The target was the PTS system cellobiose-specific IIB component from Bacillales.

Target sequence: MKEIVLVCTIGISTAFTVKDMMKSVKKQNLDINIRALALDNLYEVVESEPVDLVLLTPPVASRFKEIKTNIADDIPVAVVSGEHYVNYDGETILEEAQKHLK

Starting minibinder sequence: SKKRFKEIREKIEEKVEKMEVPEKSDEEAEEILRSSKSKIDYVLKQMPEEERKFIQEFLKENPDLVKKVAKKGEMYLFRMIDVLSGYYQLFKNN

A model of the two together, with the target as the first chain:
């Protein structure tokens, strides 16, 4: 099971993106779990649980360098494309995310 | 620019009008806006100044859209802010 964490500021709005991505996960029968975390909770989670990819939503994208510096080097961090995010394109977001799971 | 704001507004409004969520009353929407203010300010404060100003200006210039979105619920109000952040980054990279 691959674990993808989608990072947001306060966790109110990311349910839409998680839901859209999980529809594609289930449709393709992928062994992937996706969950949302507020940025403040990210660091405890990556130290205590397996995480295969950290995805940053647009509101936290500017903190990419800070986040990358503060987690293990072997955990990939990627920013969700603004184009795919504004279009609710969970299928394409998932496709791009999978490229980082290797 | 005002032309980009018009394009963004039209896209957000189109998505909101297609949502199959019951609309809240005017009074409920105003309560959501009032109770969400501090959370909105916190979210915007976590962004670089230029992005925050872009979003704040959009919200200030489109109060009728903000109320329409709030009528769908607090979650959609915050989704609009996320979408505005996405448009800012799309335009910054182009």
């Amino acid at each position: 099971m691959k674990e993808i964490v989608l990072v947001c500021t306060i966790g109110i709005s990311t349910a839409f993106t998680v839901k859209d991505m999980m529809k594609s996960v289930k449709k393709q029968n992928l062994d992937i779990n996706i969950r949302a975390l507020a940025l403040d909770n990210l660091y405890e989670v990556v130290e205590s649980e397996p995480v295969d990819l950290v995805l940053l939503t647009p509101p936290v994208a500017s903190r990419f360098k800070e986040i990358k510096t503060n987690i293990a080097d072997d955990i990939p961090v990627a920013v969700v494309s603004g184009e795919h995010y504004v279009n609710y394109d969970g299928e394409t977001i998932l496709e791009e995310a999978q490229k980082h799971l290797k | 620019s005002k032309k980009r704001f018009k394009e963004i507004r039209e896209k957000i409004e189109e998505k909101v009008e297609k949502m199959e969520v019951p609309e809240k009353s005017d009074e409920e929407a105003e309560e959501i806006l009032r109770s969400s203010k501090s959370k909105i300010d916190y979210v915007l404060k976590q962004m670089p100044e230029e992005e925050r100003k872009f979003i704040q200006e959009f919200l200030k210039e489109n109060p009728d859209l903000v109320k329409k979105v709030a009528k769908k619920g607090e979650m959609y109000l915050f989704r609009m802010i996320d979408v505005l952040s996405g448009y800012y980054q799309l335009f910054k990279n182009n």

All structures and outcomes described here were computational predictions, and none was measured experimentally.

The first mutant, D82W, ranked far worse than the starting design, which served as the initial reference. Binder Asp82, in helix 5, had hydrogen-bonded to target Ser13 and Tyr85 and rested against Pro59. With tryptophan there, the binder could not be placed reliably on the target. A bulky indole probably could neither fit this site nor replace the carboxylate as a hydrogen-bond acceptor.

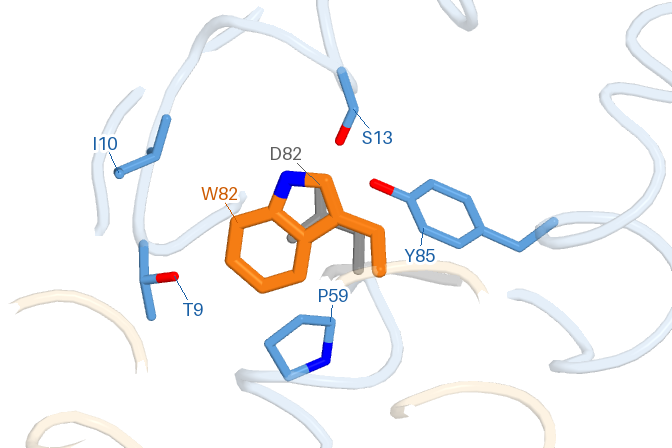
D82W near target Ser13, Pro59 and Tyr85, with the old side chain in gray, the new one in orange and target residues in blue. Only one of the repeated predictions is pictured each time, with dashes for its possible hydrogen bonds; the text goes by what most predictions agree on, which may be fewer bonds.

G86V, a turn further along helix 5, left predicted affinity about the same. The glycine had only grazed target Pro58, Gly82 and Val86, whereas valine packed against them. Losses elsewhere may have offset this, among them the hydrogen bond from binder Ser85 to the target Pro58 backbone and the contact of binder Met47 with target Pro59. The mutation was not kept.

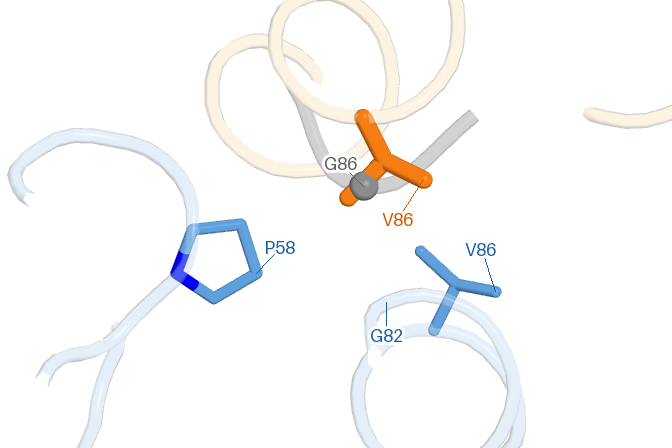
G86V beside target Pro58, Gly82 and Val86.

The double mutant V83Y/Q89F gave a large predicted loss. In helix 5 of the reference, Val83 lay against target Val86 and Gln89 against target Pro58. No dependable binding mode emerged for the mutant. The aromatic rings may have crowded this face of the helix, although their effects could not be separated.

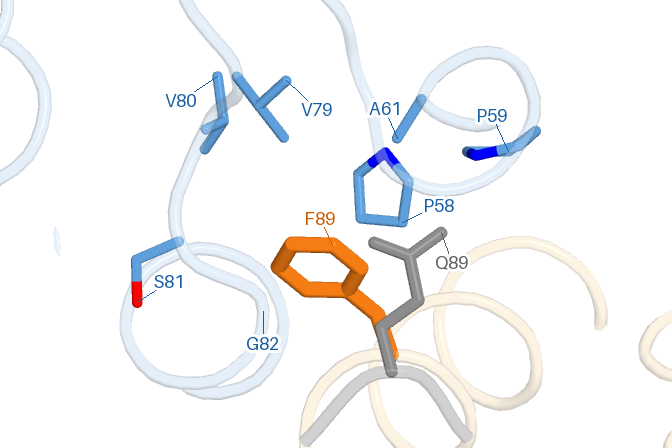
Q89F with nearby target residues, including Pro58, Pro59 and Gly82.

Y87K was predicted to destabilize the complex severely. Binder Tyr87, also in helix 5, had covered target Val86, and the lysine variant had no well-defined position on the target. A broad ring presumably suited this nonpolar side chain better than a flexible, charged residue did.

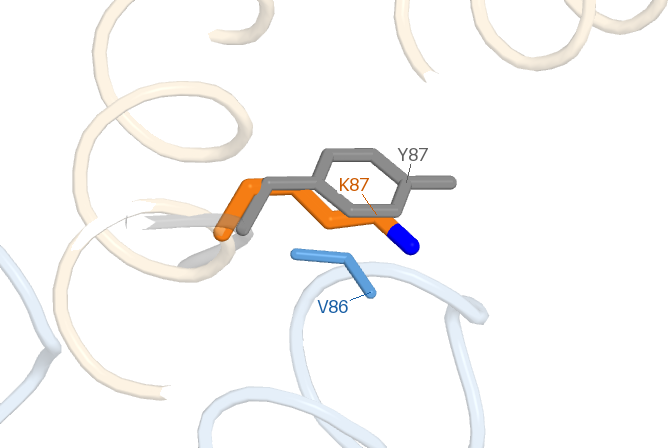
Y87K next to target Val86.

A mutant combining M75L, F78Y, S85V and L90N, all in helix 5, was a much poorer predicted binder. Binder Met75 had contacted target Phe16, and binder Phe78 had sat against target Ile10 and Ile12. Further along, binder Ser85 had hydrogen-bonded to the target Pro58 backbone, while binder Leu90 only brushed target Glu83. The mutant's placement was uncertain. Removing the serine hydroxyl and adding a hydroxyl near the isoleucines were both plausible costs, but neither was isolated.

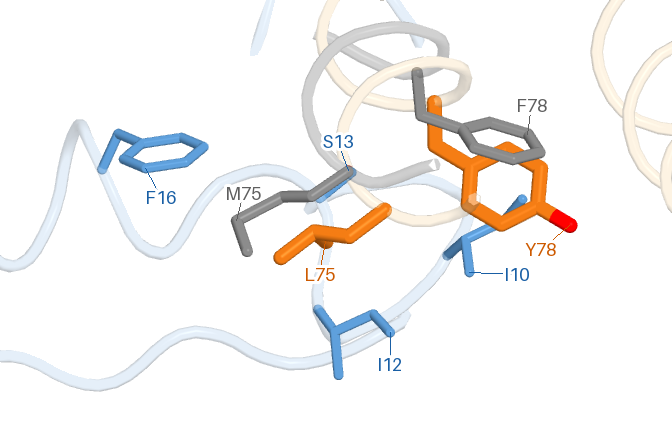
F78Y and M75L with target Ile10, Ile12, Ser13 and Phe16.

M75L paired with S85K ranked far below the reference. No reliable complex remained in which to follow the former contacts with target Phe16, Pro58 and Pro59. Lysine may have been too long for the space that binder Ser85 occupied beside the prolines. However, this mutant and the previous one both carried M75L, so the loss could not be assigned to position 85.

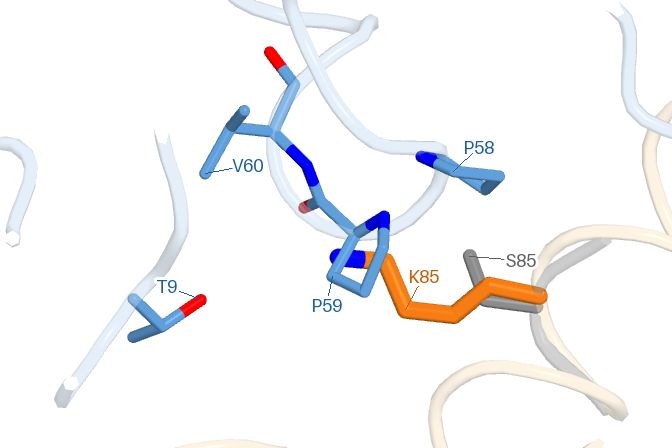
S85K laid onto the reference pose, with target Thr9, Pro58, Pro59 and Val60.

With L90Y, the ranking was essentially unchanged. Tyrosine packed against target Glu83, which leucine had scarcely reached, and binder Gln46 gained a hydrogen bond to target Arg63. The added contact brought no evident predicted benefit, and the starting design remained the reference.

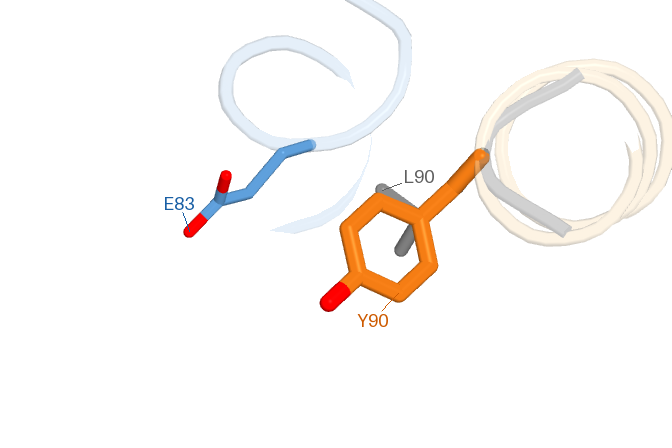
L90Y beside target Glu83.

Together, Q46T, M47F, L77I and Y87L made predicted affinity much lower. Binder Gln46 in helix 2 had touched target Thr9, and binder Met47 in the following loop had touched target Pro59. Binder Leu77 had no persistent partner on the target, while Tyr87 lay against target Val86. The mutant could not be positioned with confidence. Loss of the Tyr87 ring may have contributed, as in Y87K, but the other mutations could also have been responsible.

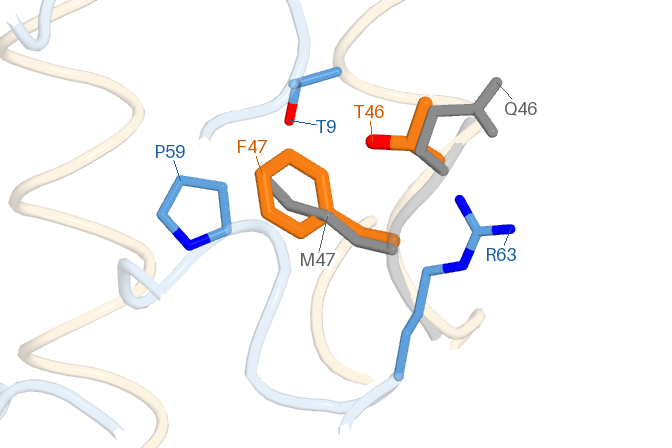
Q46T and M47F with target Thr9, Pro59 and Arg63.

V83T produced a predicted gain and became the reference. Threonine, which resembles valine in size and branching but carries a hydroxyl, preserved the contact with target Val86. Binder Lys39 and Leu90 gained packing against target Ile10 and Gly82, respectively, and binder Gln46 hydrogen-bonded to target Arg63. Meanwhile, binder Arg79 lost its hydrogen bonds to the side chains of target Thr17, Tyr85 and Tyr88, keeping the bond to the Tyr85 backbone. These mixed changes did not clearly explain the gain.

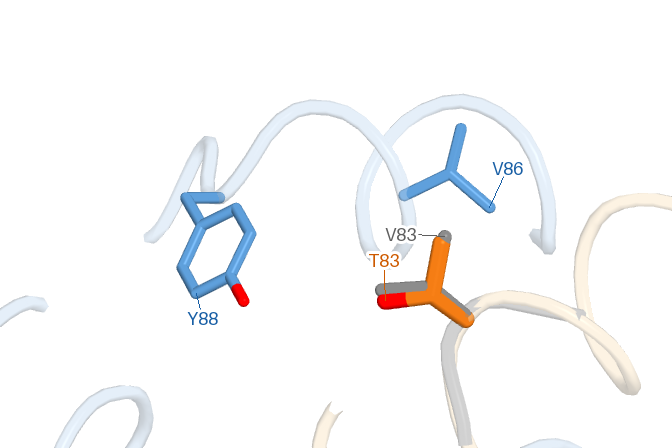
V83T near target Val86 and Tyr88.

On the V83T background, the mutant E20P/R79N/T83I/Q89Y ranked far worse. Binder loop position 20 made no steady target contact before or after. Binder Asn79 hydrogen-bonded to target Tyr88 and the Ser13 backbone but lacked arginine's contacts with target Tyr85. Binder Ile83 spread across target Tyr85, Val86 and Tyr88, and binder Tyr89 stayed against target Pro58 without glutamine's hydrogen bond to its backbone. The new contacts apparently did not make up for those lost, although no single mutation could be blamed.

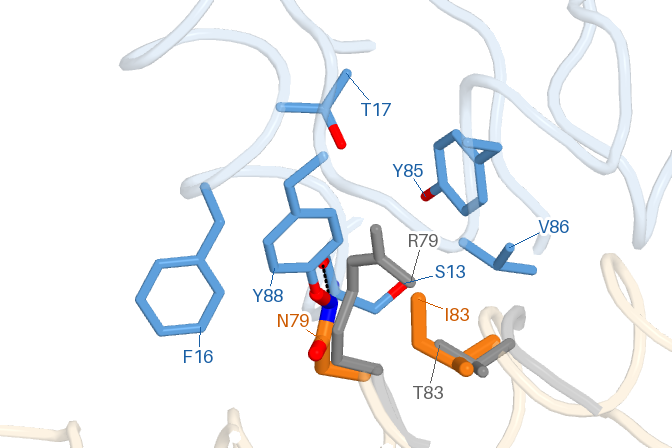
R79N and T83I with target residues including Ser13, Phe16, Tyr85, Val86 and Tyr88.

M75A with L90I was predicted to stabilize the complex, and both mutations were carried forward. Binder Ala75 still met target Phe16 but gave up methionine's contact with Ile12. Binder Ile90 retained packing against target Gly82 and Glu83 and also reached Val86. Better coverage of that valine, less bulk at position 75, or both could have accounted for the gain.

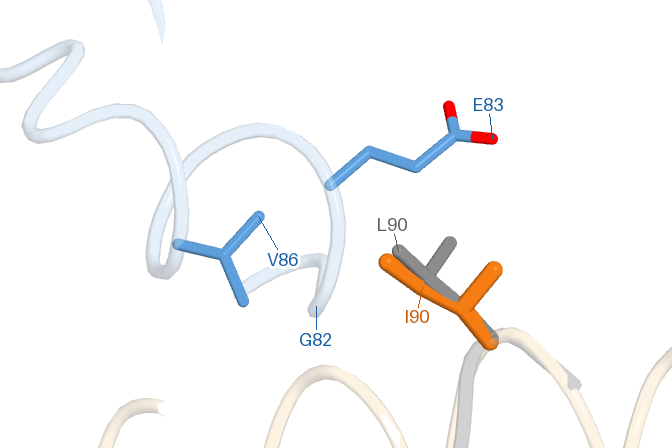
L90I with target Gly82, Glu83 and Val86.

The helix 5 mutant E74D/R79Y/D82K/T83L showed a large predicted loss against this new reference. Binder Glu74 had only skimmed target Ile12, but Arg79, Asp82 and Thr83 had together engaged target Ser13, Phe16, Pro59, Tyr85, Val86 and Tyr88. No trustworthy arrangement was obtained for the mutant. Reversing the charge at position 82 while removing the arginine probably disrupted the hydrogen bonding at the center of the interface.

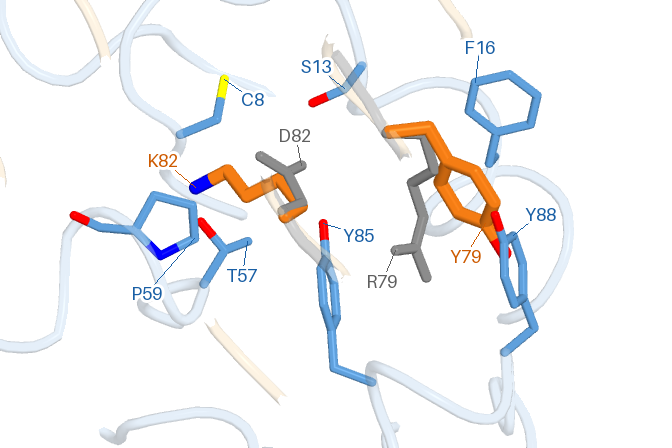
D82K and R79Y laid onto the reference pose, with target residues including Ser13, Phe16, Tyr85 and Tyr88.

Predicted affinity was much lower for K15V/Q46M/A75L/R79V. Binder Val15, in helix 1, kept contact with target Tyr88 but not Asn87. Binder Met46 added target Leu39 to its contacts, and binder Leu75 added target Ile12. Binder Val79 touched only target Phe16, losing the packing against Ser13, Tyr85 and Tyr88 and the hydrogen bond to the Tyr85 backbone. Shortening the arginine was a likely cost, though Leu75 had also appeared in earlier low-ranking mutants.

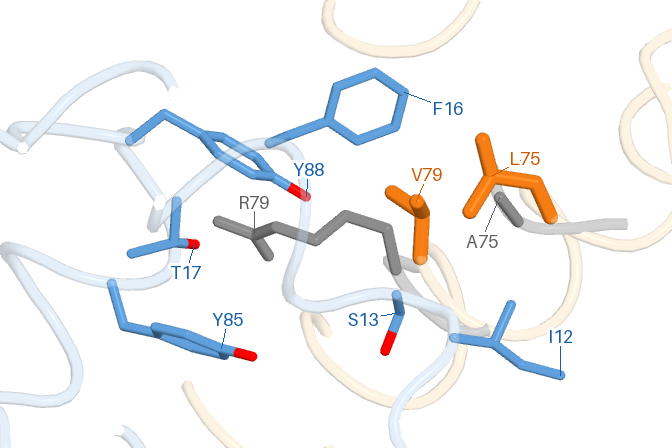
R79V and A75L with target residues including Ile12, Phe16, Tyr85 and Tyr88.

Introducing E51Q, Y76S, D82N and I90T gave a poorer predicted binder. Binder position 51, in helix 3, stayed at the fringe of the interface. Binder Ser76 hardly reached target Phe16, against which tyrosine had packed, and binder Thr90 lost isoleucine's close fit with target Gly82, Glu83 and Val86. Binder Asn82 kept the hydrogen bond to target Ser13 but not that to Tyr85. Binder Arg79 also exchanged its bond to the target Tyr85 backbone for a salt bridge with target Asp20. Both reduced packing and altered hydrogen bonding may have contributed.

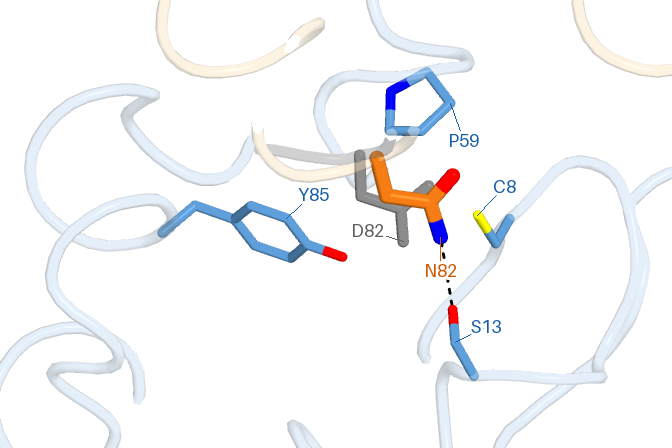
D82N with target Cys8, Ser13, Pro59 and Tyr85.

E51Q alone ranked about level with the reference and was not retained. Glutamate had made glancing contact with target Pro58, and glutamine did likewise with Pro58 and Pro59. Binder Tyr42 lost its contact with target Thr9, and binder Ser85 its hydrogen bond to the target Pro58 backbone, without apparent penalty. The preceding loss therefore probably arose among Y76S, D82N and I90T.

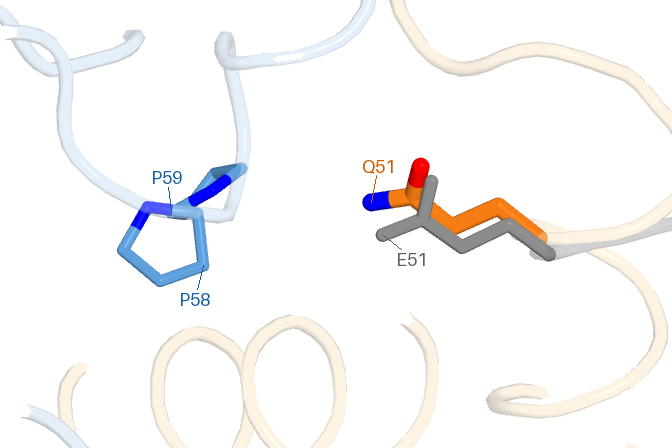
E51Q near target Pro58 and Pro59.

For K15R/E49K/A75E/Y76V, predicted affinity was higher, and this mutant became the reference. Binder Arg15 stayed against target Tyr88 and hydrogen-bonded to the backbone of target Asn87, a residue that lysine had merely touched. Binder position 49, in helix 3, had no stable target contact in either form. Binder Glu75 only grazed the target around Ile12 and Phe16, while binder Val76 maintained packing against Phe16. Binder Met19 and Phe78 gained contacts with target Tyr88 and Ser13, respectively. The arginine's hydrogen bond was a plausible contributor, but K15R was not tested alone.

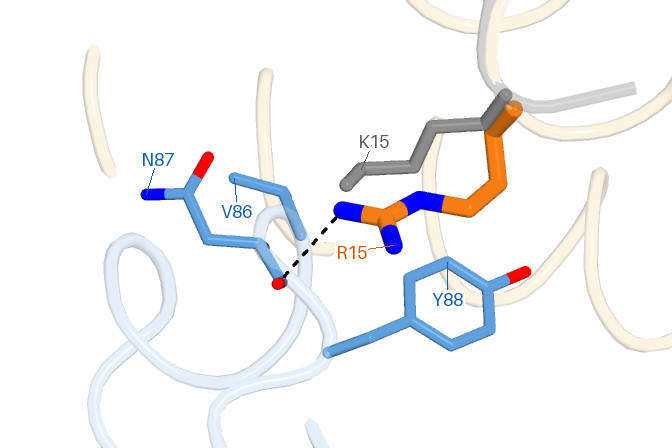
K15R with target Val86, Asn87 and Tyr88.

R79E was predicted to destabilize the complex. Arginine had lain against target Phe16, Tyr85 and Tyr88 and hydrogen-bonded to the Tyr85 backbone, whereas glutamate contacted only Tyr88. Binder Thr83 gained a hydrogen bond to target Tyr88, but binder Arg15 and Asp82 lost theirs to target Asn87 and Tyr85, and binder Met19 no longer packed against Tyr88. This single mutation suggested that the site favored a long hydrogen-bond donor, consistent with the earlier mutants that replaced Arg79.

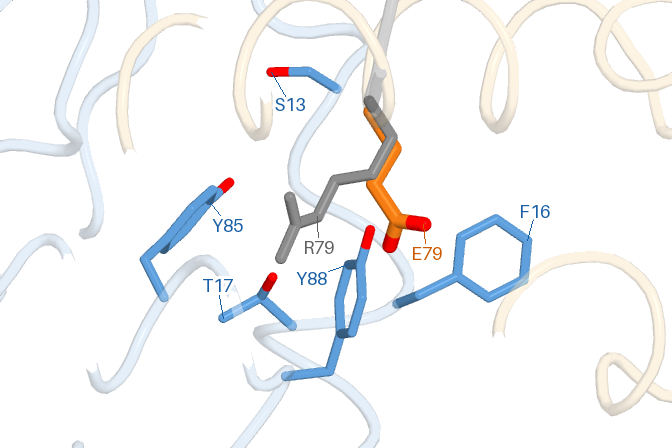
R79E with target Ser13, Phe16, Thr17, Tyr85 and Tyr88.

F78L made no appreciable difference to predicted affinity and was not carried forward. Like phenylalanine, leucine packed against target Ile10 and Ile12, although it lost the contact with Ser13. Among the adjustments nearby, binder Lys39 replaced Glu74 against target Ile12, and binder Tyr42 hydrogen-bonded to target Asp40. The isoleucines thus seemed to accept an aliphatic partner as readily as an aromatic one.

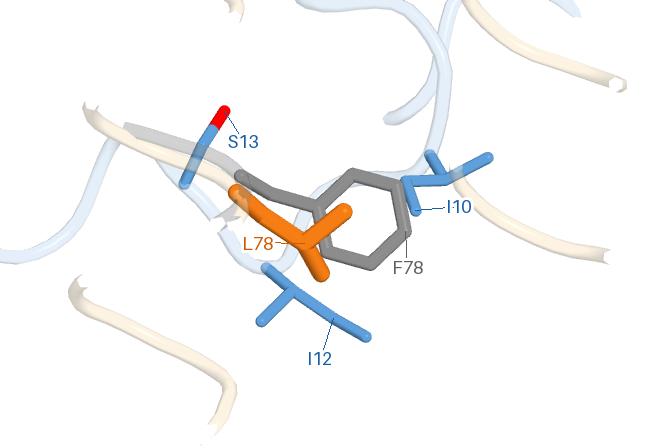
F78L beside target Ile10, Ile12 and Ser13.

The mutant M19I/R79I/D82L/T83R ranked far worse than the reference. Binder Met19, in a loop, had touched target Tyr88, binder Arg79 and Asp82 had both hydrogen-bonded to target Tyr85, and binder Thr83 had rested on target Val86. The mutant's binding mode could not be established. Nonpolar residues at positions 79 and 82 could not supply those bonds, and arginine was probably a poor match for the valine, but the individual effects were unresolved.

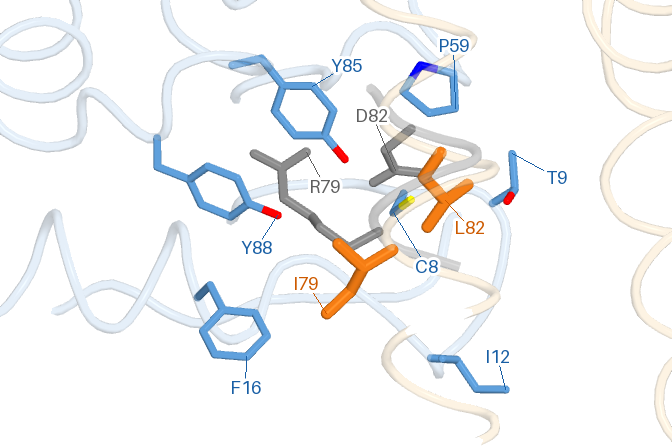
D82L and R79I with target residues including Phe16, Pro59, Tyr85 and Tyr88.

The best design overall carried K15R, E49K, M75E, Y76V, V83T and L90I relative to the starting sequence. It ranked far better than the start, and its interface was predicted with confidence.

Final minibinder sequence: SKKRFKEIREKIEERVEKMEVPEKSDEEAEEILRSSKSKIDYVLKQMPKEERKFIQEFLKENPDLVKKVAKKGEEVLFRMIDTLSGYYQIFKNN

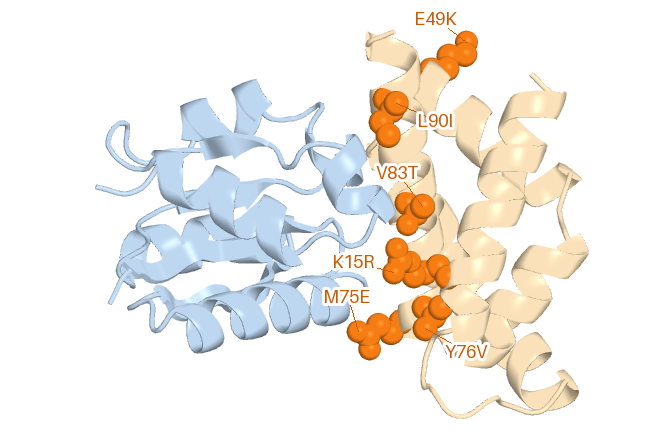
The final complex, with the target in pale blue, the binder in pale orange and side chains that differ from the start as orange spheres.

Taken together, the predictions favored a binder whose helix 5 presented a polar center flanked by close packing. At the center, they favored Asp82 as a compact hydrogen-bond acceptor for target Ser13 and Tyr85, and Arg79 as a long donor that reached the target Tyr85 backbone while lying against Phe16 and Tyr88. Around these, binder position 78 accepted phenylalanine or leucine against target Ile10 and Ile12, and position 76 accepted valine or tyrosine against target Phe16. Target Val86 was best covered by a small threonine at binder position 83, a tyrosine ring at 87 and isoleucine at 90. A small serine at binder position 85 fitted beside target Pro58 and Pro59, binder helix 2 covered target Thr9 and Ile10, and binder Arg15 reached the target Asn87 backbone. Support for Arg15, Val76, Ser85 and Ile90 came only from combined mutations.

The predictions disfavored tryptophan at binder position 82, glutamate at 79 and lysine at 87, each tested alone. Every combination that replaced Arg79 or Asp82, enlarged position 83 or 85, or placed leucine at 75 also ranked worse. Extra packing from valine at 86 or tyrosine at 90 brought no predicted gain, so preserving the fit and chemistry of the central residues appeared to matter more than adding bulk.